# Nanobody variants against an NYN domain-containing protein

The target was an NYN domain-containing protein from Actinomycetes.

Target sequence: MGSGCLVLVDGWNHYIAALRCFGYRSAAEFPLDRLALHVAAETGADAVSSAAVVMALPDRNRPEEAPEFHAWRKRLRKLRNYGVHHEPARFSYHQPACTRCRTSLDRNVTCGNCGAPNTPAGRRKEKGADIRLASLALRGAWQQEYSTLIVLSQDSDFGPMVQEVKEVHRSQGRRYALYSAFPTCARPDHEHRAVPGTRELRLDSGVYGALIDRPRIHVTDWRAQAP

Starting nanobody, numbered sequentially: QVQLQESGGGLVQAGGSLRLSCTTSGRTYEFYTMSWFRQAPGEEREFVGAIRQSVDFTYYADSVKGRFTISRDNAKNTFYLQMNSLKTEDTAVYYCAADDQGGSLTSLEYAYWGQGTQVTVSS

In silico complex, binder last:
Amino acid sequence: MGSGCLVLVDGWNHYIAALRCFGYRSAAEFPLDRLALHVAAETGADAVSSAAVVMALPDRNRPEEAPEFHAWRKRLRKLRNYGVHHEPARFSYHQPACTRCRTSLDRNVTCGNCGAPNTPAGRRKEKGADIRLASLALRGAWQQEYSTLIVLSQDSDFGPMVQEVKEVHRSQGRRYALYSAFPTCARPDHEHRAVPGTRELRLDSGVYGALIDRPRIHVTDWRAQAP
Amino acid sequence: QVQLQESGGGLVQAGGSLRLSCTTSGRTYEFYTMSWFRQAPGEEREFVGAIRQSVDFTYYADSVKGRFTISRDNAKNTFYLQMNSLKTEDTAVYYCAADDQGGSLTSLEYAYWGQGTQVTVSS
Repeated sequence: MGSGCLVLVDGWNHYIAALRCFGYRSAAEFPLDRLALHVAAETGADAVSSAAVVMALPDRNRPEEAPEFHAWRKRLRKLRNYGVHHEPARFSYHQPACTRCRTSLDRNVTCGNCGAPNTPAGRRKEKGADIRLASLALRGAWQQEYSTLIVLSQDSDFGPMVQEVKEVHRSQGRRYALYSAFPTCARPDHEHRAVPGTRELRLDSGVYGALIDRPRIHVTDWRAQAP
Repeated sequence: QVQLQESGGGLVQAGGSLRLSCTTSGRTYEFYTMSWFRQAPGEEREFVGAIRQSVDFTYYADSVKGRFTISRDNAKNTFYLQMNSLKTEDTAVYYCAADDQGGSLTSLEYAYWGQGTQVTVSS
């Protein structure tokens, strides 16, 4: 009976929490390969069946976004070498309206209707990441690829995904264990709540700092050691 | 609670220089983006420039490129705007803003804002 785990990372949720708790230097290491091994060991899983990070990248065709796109692509390509696969989502950019005539602006700084200059202002919102992550969890459950699910996120919107993963395993007569893992720190405005229906795994600064220094291996090469 | 406070505003002659400071109660490494905005009387608030800490990247509005420089001093939790070659058009209240979410640089949807500091450029 395989007791492998699926590790799924809600990329931006995790990064921002790590940034808030541990600062840029630690968060920028983005040590998902070593983190996947750490959380797998904490759950008592024998192996990591698969690991993925679901994450939108900035739009490389926007000059204000392109340096960030290239930095993230480099980080994600490095993680792939160690078995953490990037599953894409997209950013949606809210198009601003002209401050003078209220006509929708595309990426142009000069309004096509009235000619007024505008600063290109746009919100970016991640789209499709939750659906992608849930789809990976449910497909893997149906295909019997794991007994343990570890979600690196605090987003309560994954509660229904967790319930469906339980139901799939139950319908197959299979055991399951469901965890959520997230950075923790002593900041009073930072909530430390697990995804509903999961056991929590807390990642403090000592854990995160130690992971940055660990030797790297492909996550599917890892095996739990018999005590 | 995060607190942002601007300082360094004042009256300056056209062609002169001024350095604004934004002091935070948190460390600057804890924010994804730190930005400067400005607002002239009767006008909407406009983007001036930002630093995004994921890649140590700075970006400026076209109207200030080459004249304004953003920097930070992490030891002092302070974020700076160096303004050179000032023009009368730069007269405004200047605000610093911070965002601990991965939003767009130029959005007015920053989570934290300072109270503003007046910059007046006389001819």

All structures, and all verdicts on whether a mutation strengthened, weakened or maintained binding, came from computation rather than experiment.

## Step 1

The binder received Thr28Leu in CDR1 and Gly102Tyr in CDR3. Thr28 had no stable target contact, and Gly102 only grazed target Arg124. The variant ranked better and became the baseline. Tyr102 packed against target Trp12, Ile16, Phe91 and Glu126 and made a backbone hydrogen bond to Arg124. Leu28 found no steady partner, so the ring filling a largely hydrophobic site probably mattered more, although neither mutation was tested alone.

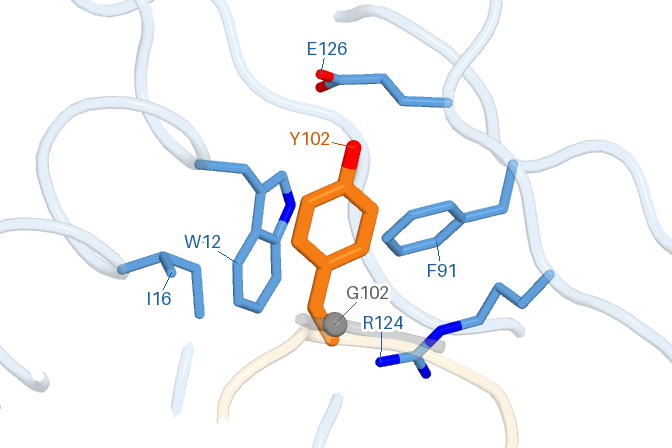
Gly102Tyr (old residue gray, new orange) with target Trp12, Ile16, Phe91, Arg124 and Glu126 (blue). In every panel, a dashed line is a polar contact in that particular model; only those that persist from model to model count as bonds in the text.

## Step 2

Glu30Trp and Tyr32Met altered CDR1. Glu30 had formed a salt bridge with target Arg187; Tyr32 had touched target Trp12, Tyr15 and Leu19 and hydrogen-bonded to Glu68 and Trp72. Predicted affinity was lower. Trp30 lay against Arg187 without pairing its charge, and Met32 kept only Tyr15 and Leu19. Both losses of polar bonding may have contributed.

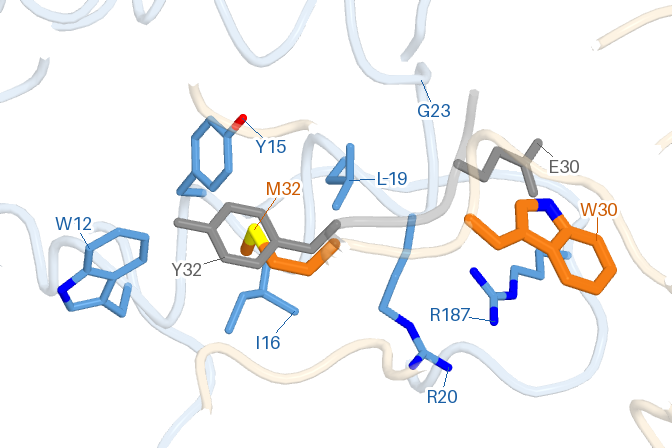
Tyr32Met and Glu30Trp with target Trp12, Tyr15, Leu19 and Arg187.

## Step 3

Arg52Asp in CDR2 reversed a charge paired with target Glu68, while Tyr102Val removed the ring beside target Trp12 and Phe91. The variant ranked far worse and could not be placed reliably. Repulsion from Glu68 and an underfilled hydrophobic site were both plausible causes.

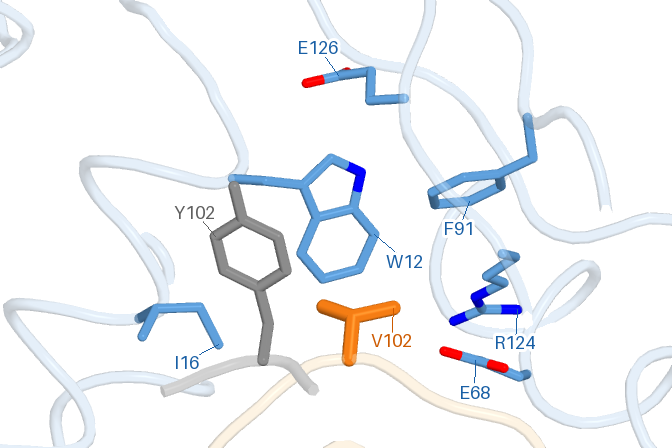
Tyr102Val with target Trp12, Ile16 and Phe91.

## Step 4

Phe57Pro in CDR2 accompanied Ser104Gln in CDR3. Phe57 had rested on target Glu64 and Pro67, and Ser104 had hydrogen-bonded to the backbone of target Gly122. The calculation strongly disfavored the pair, leaving its contacts uncertain. Proline may have sacrificed packing and distorted the loop, or glutamine overshot the hydrogen bond.

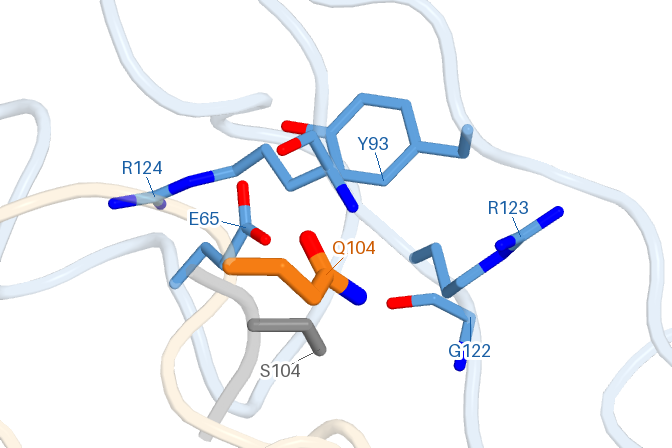
Ser104Gln, overlaid on the baseline pose, with target Gly122, Arg123 and Arg124.

## Step 5

Phe31Ile changed a CDR1 residue that brushed target Leu19, and Tyr102Leu replaced the ring against target Trp12, Ile16 and Phe91. This was a much poorer predicted binder, with no dependable pose. Together with step 3, it suggested that aliphatic residues could not replace Tyr102, though each variant carried a second mutation.

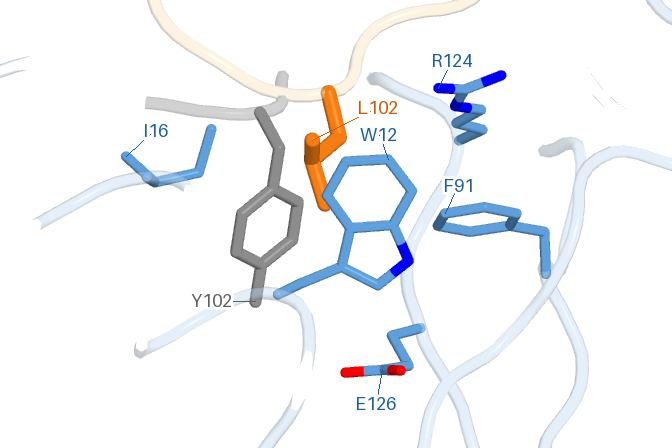
Tyr102Leu with target Trp12, Ile16 and Phe91.

## Step 6

Ser54Lys in CDR2 came with Leu105Ala in CDR3. Ser54 had touched target Tyr24, with a hydrogen bond to Tyr15 and a backbone one to Arg75; Leu105 had contacted target Glu64. Predicted affinity was far lower, and the binder's placement was unresolved. Lysine may have been too long and too positive beside Arg75, while alanine offered less packing surface.

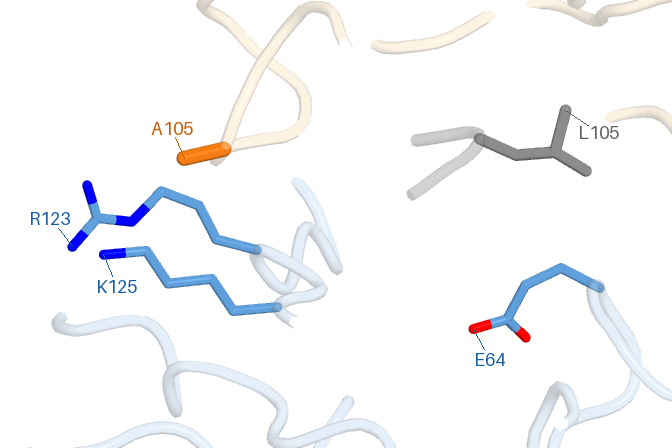
Leu105Ala, overlaid on the baseline pose, with target Glu64, Arg123 and Lys125.

## Step 7

Tyr32Glu replaced the ring lying on target Trp12, Tyr15 and Leu19, and Ser104Tyr enlarged the residue bonded to target Gly122. The pair was predicted to weaken binding greatly, and no reliable complex emerged. A carboxylate among hydrophobic residues, close to target Glu68, was a likely liability.

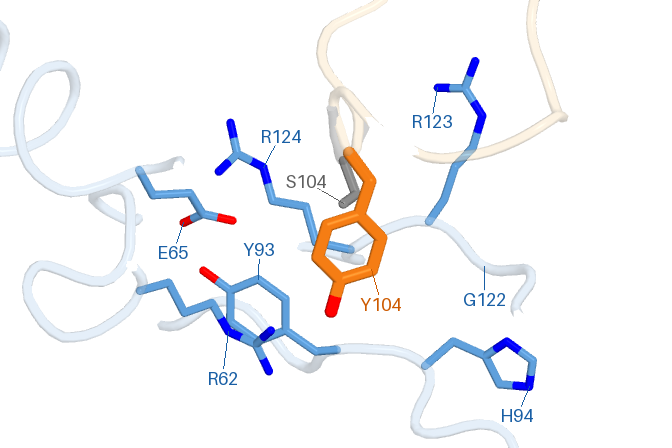
Ser104Tyr with target Glu65, Tyr93, Gly122 and Arg124.

## Step 8

Gly103Glu and Glu109Phe both lay in CDR3. Gly103 had grazed target Arg124, and Glu109 had formed a salt bridge with target Arg123. The design ranked much worse, without a trustworthy pose. Phenylalanine could not preserve the ion pair, and the loop may have needed glycine's flexibility.

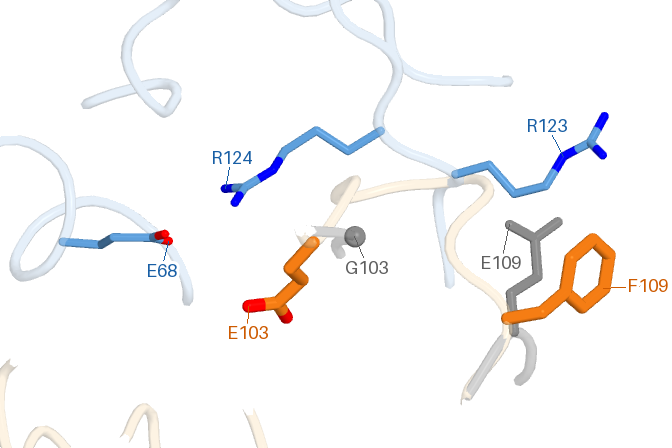
Glu109Phe and Gly103Glu, overlaid on the baseline pose, with target Glu68, Arg123 and Arg124.

## Step 9

Gly103Asp added a side chain near target Arg124, while Ser104Gly removed the one bonded to target Gly122. The variant was heavily disfavored by the calculation, and its geometry was uncertain. Shifting the glycine by one position may have changed the loop's preferred shape.

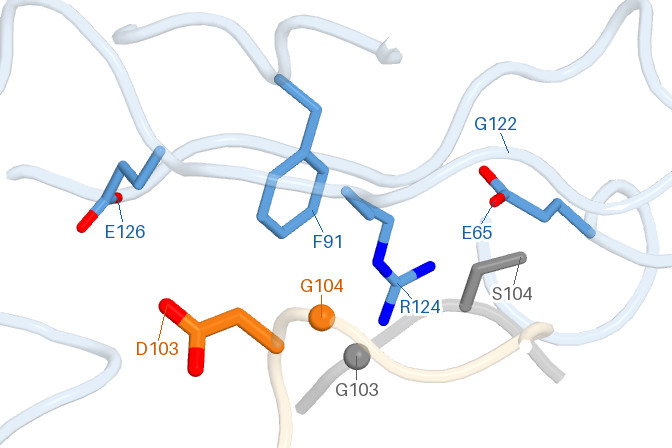
Ser104Gly and Gly103Asp, overlaid on the baseline pose, with target Gly122, Arg124 and Glu126.

## Step 10

Arg52Leu and Ser104Asp replaced the partners of target Glu68 and Gly122, respectively. Predicted affinity fell sharply, with no convincing pose. Although Arg52 had sat near the like charge of target Arg124, its salt bridge may have outweighed that repulsion; Asp104 could also have contributed.

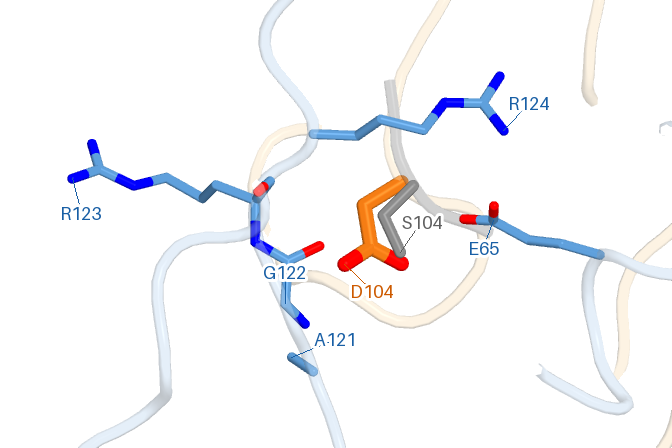
Ser104Asp, overlaid on the baseline pose, with target Glu65, Gly122 and Arg124.

## Step 11

Gln53Asn shortened a CDR2 residue resting on target Tyr24, and Thr106Leu enlarged a CDR3 residue that brushed target Pro120. The result was a better predicted binder and became the baseline. Asn53 retained Tyr24, while Leu106 packed against target Glu64. Added nonpolar contact or a less flexible amide side chain could explain the gain.

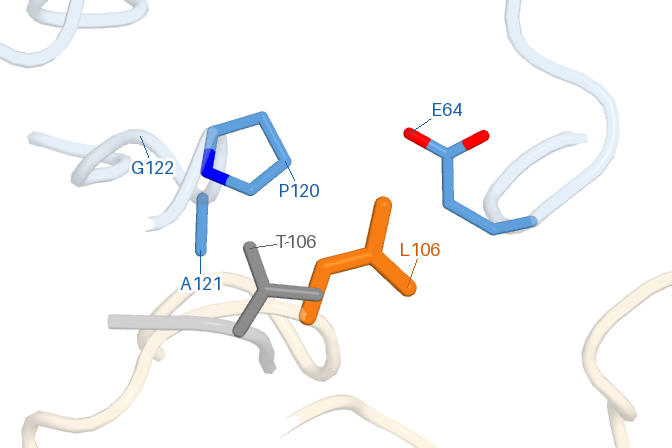
Thr106Leu with target Glu64 and Pro120.

## Step 12

Asn53Gln restored glutamine beside target Tyr24, and Ser107Gly trimmed a CDR3 residue lightly touching target Ala121 and Gly122. The variant ranked far worse and lacked a reliable pose. Those slight contacts did not explain the drop. Since earlier baselines had tolerated Gln53, a loop loosened by glycine was the likelier cause.

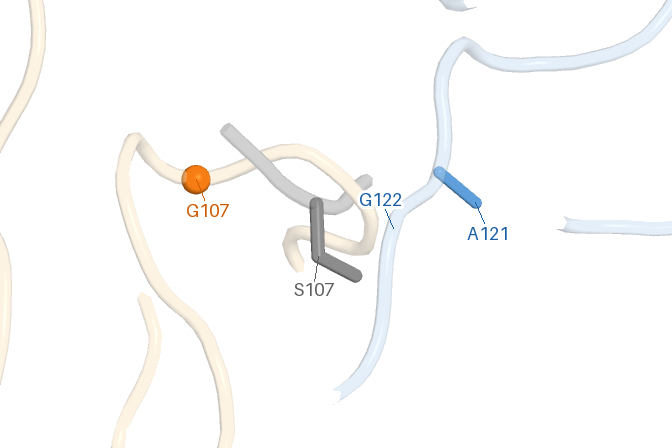
Ser107Gly with target Ala121 and Gly122.

## Step 13

Leu28Lys and Leu108Asp put charges into CDR1 and CDR3. Leu28 had skimmed target Tyr24, and Leu108 had packed against target Thr119. The mutations were predicted to weaken binding. Lys28 scarcely reached target Arg187, Asp108 had no lasting contact, and binder Glu30 lost its salt bridge to Arg187. Lost packing or a rearranged CDR1 may have been responsible.

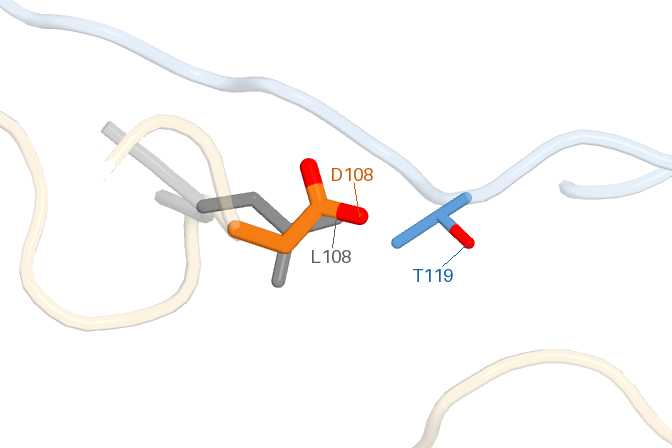
Leu108Asp with target Thr119.

## Step 14

Gln101Phe and Ser104Asp changed CDR3 residues with marginal contacts in this baseline: Gln101 with target Ile16 and Arg20, Ser104 with target Gly122 and Arg124. The variant ranked worse. Phe101 merely grazed Ile16. Asp104 packed along target Gly122 to Arg124 but approached Glu65, where repulsion may have outweighed the added contact.

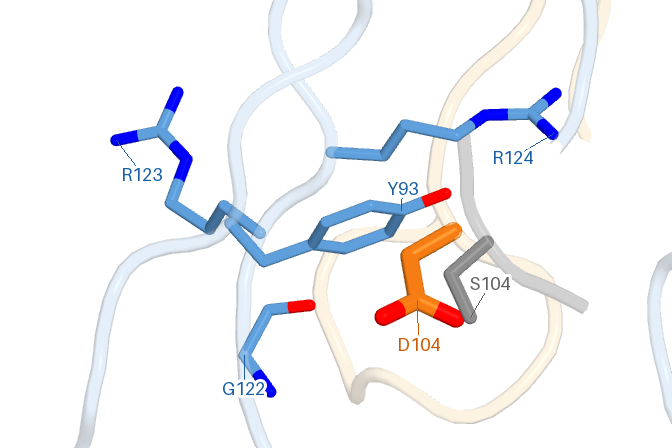
Ser104Asp with target Tyr93, Gly122, Arg123 and Arg124.

## Step 15

Leu28Asn and Tyr29Trp altered CDR1. Leu28 had lightly touched target Tyr24, whereas Tyr29 had packed against target Gly23 and Tyr24, sharing a backbone hydrogen bond with the latter. The calculation disfavored the variant. Neither new residue held a steady contact, suggesting that this stretch of loop had lost its fit.

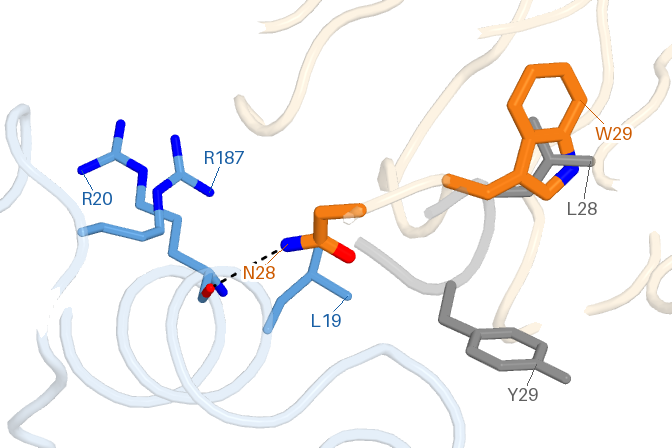
Tyr29Trp and Leu28Asn, with the old binder overlaid on the new pose, near target Leu19, Arg20 and Arg187.

## Step 16

Ser54Glu and Tyr59Arg introduced charges into CDR2. Ser54 had contacted target Tyr15, Tyr24 and Arg75, and Tyr59 had lain on target Pro63 and Glu64. Predicted affinity was much lower, with no credible pose. Both lysine and glutamate at binder position 54 had now accompanied large losses, hinting at limited room, although neither was isolated.

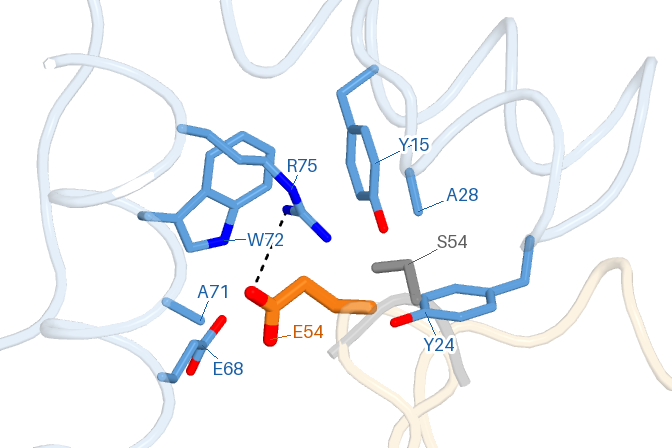
Ser54Glu with target Tyr15, Tyr24, Glu68 and Arg75.

## Step 17

Ser104Tyr enlarged the residue grazing target Gly122 and Arg124, and Leu106Ile reshaped one packed against target Glu64. The variant ranked about the same, so the baseline was kept. Tyr104 hydrogen-bonded to target Arg62 and Glu64 and packed broadly, including on Tyr93, while Ile106 shifted to target Pro120. Gains and losses may have cancelled. This tolerance of Tyr104 pointed to Tyr32Glu as the main liability in step 7.

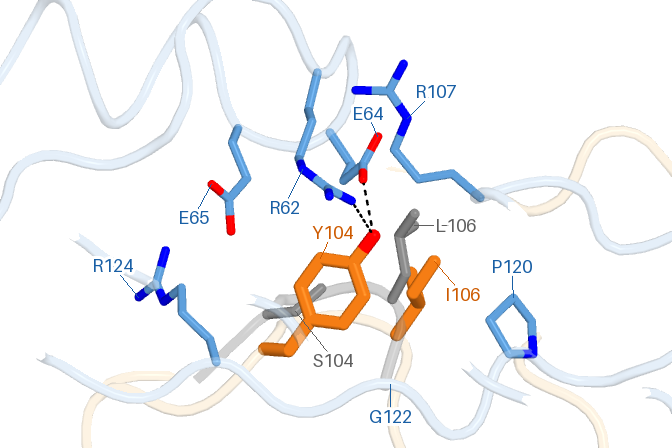
Ser104Tyr and Leu106Ile with target Arg62, Glu64, Pro120 and Gly122.

## What the predictions favored

The best design came from step 11. It carried Thr28Leu, Gln53Asn, Gly102Tyr and Thr106Leu and ranked far better than the start, with moderate confidence in its modelled interface.

Final sequence: QVQLQESGGGLVQAGGSLRLSCTTSGRLYEFYTMSWFRQAPGEEREFVGAIRNSVDFTYYADSVKGRFTISRDNAKNTFYLQMNSLKTEDTAVYYCAADDQYGSLLSLEYAYWGQGTQVTVSS

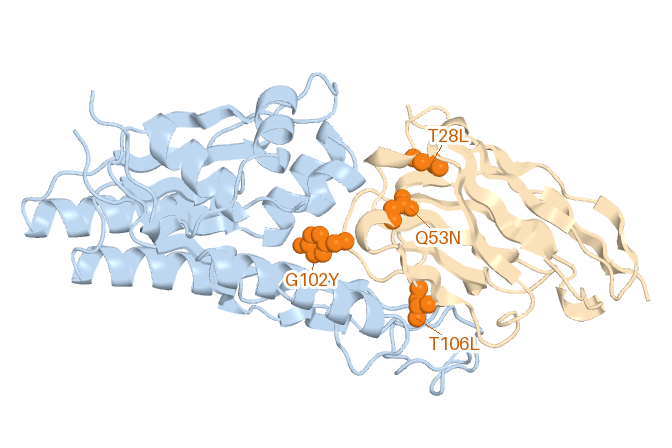
The final complex, with the target pale blue, the binder pale orange and side chains differing from the start as orange spheres.

Because mutations came in pairs, individual preferences remained inferences. The predictions favored tyrosines at binder positions 32 and 102, covering the hydrophobic surface around target Trp12, and at 29, beside target Tyr24. Complementary charges surrounded this core: binder Glu30, Arg52, Asp100 and Glu109 paired with target Arg187, Glu68, Arg20 and Arg123, respectively. Binder Phe57, Tyr59, Leu105 and Leu106 supplied aromatic or aliphatic packing around target Glu64, as Leu108 did on target Thr119.

The calculation also preferred compact binder residues: Asn53, Ser54, Gly103 and Ser107. It disfavored variants that removed the central rings, broke salt bridges, put glycine at 107, or added charge at 54, 103, 104 or 108. Position 104 could accommodate tyrosine, but more contacts did not guarantee higher predicted affinity.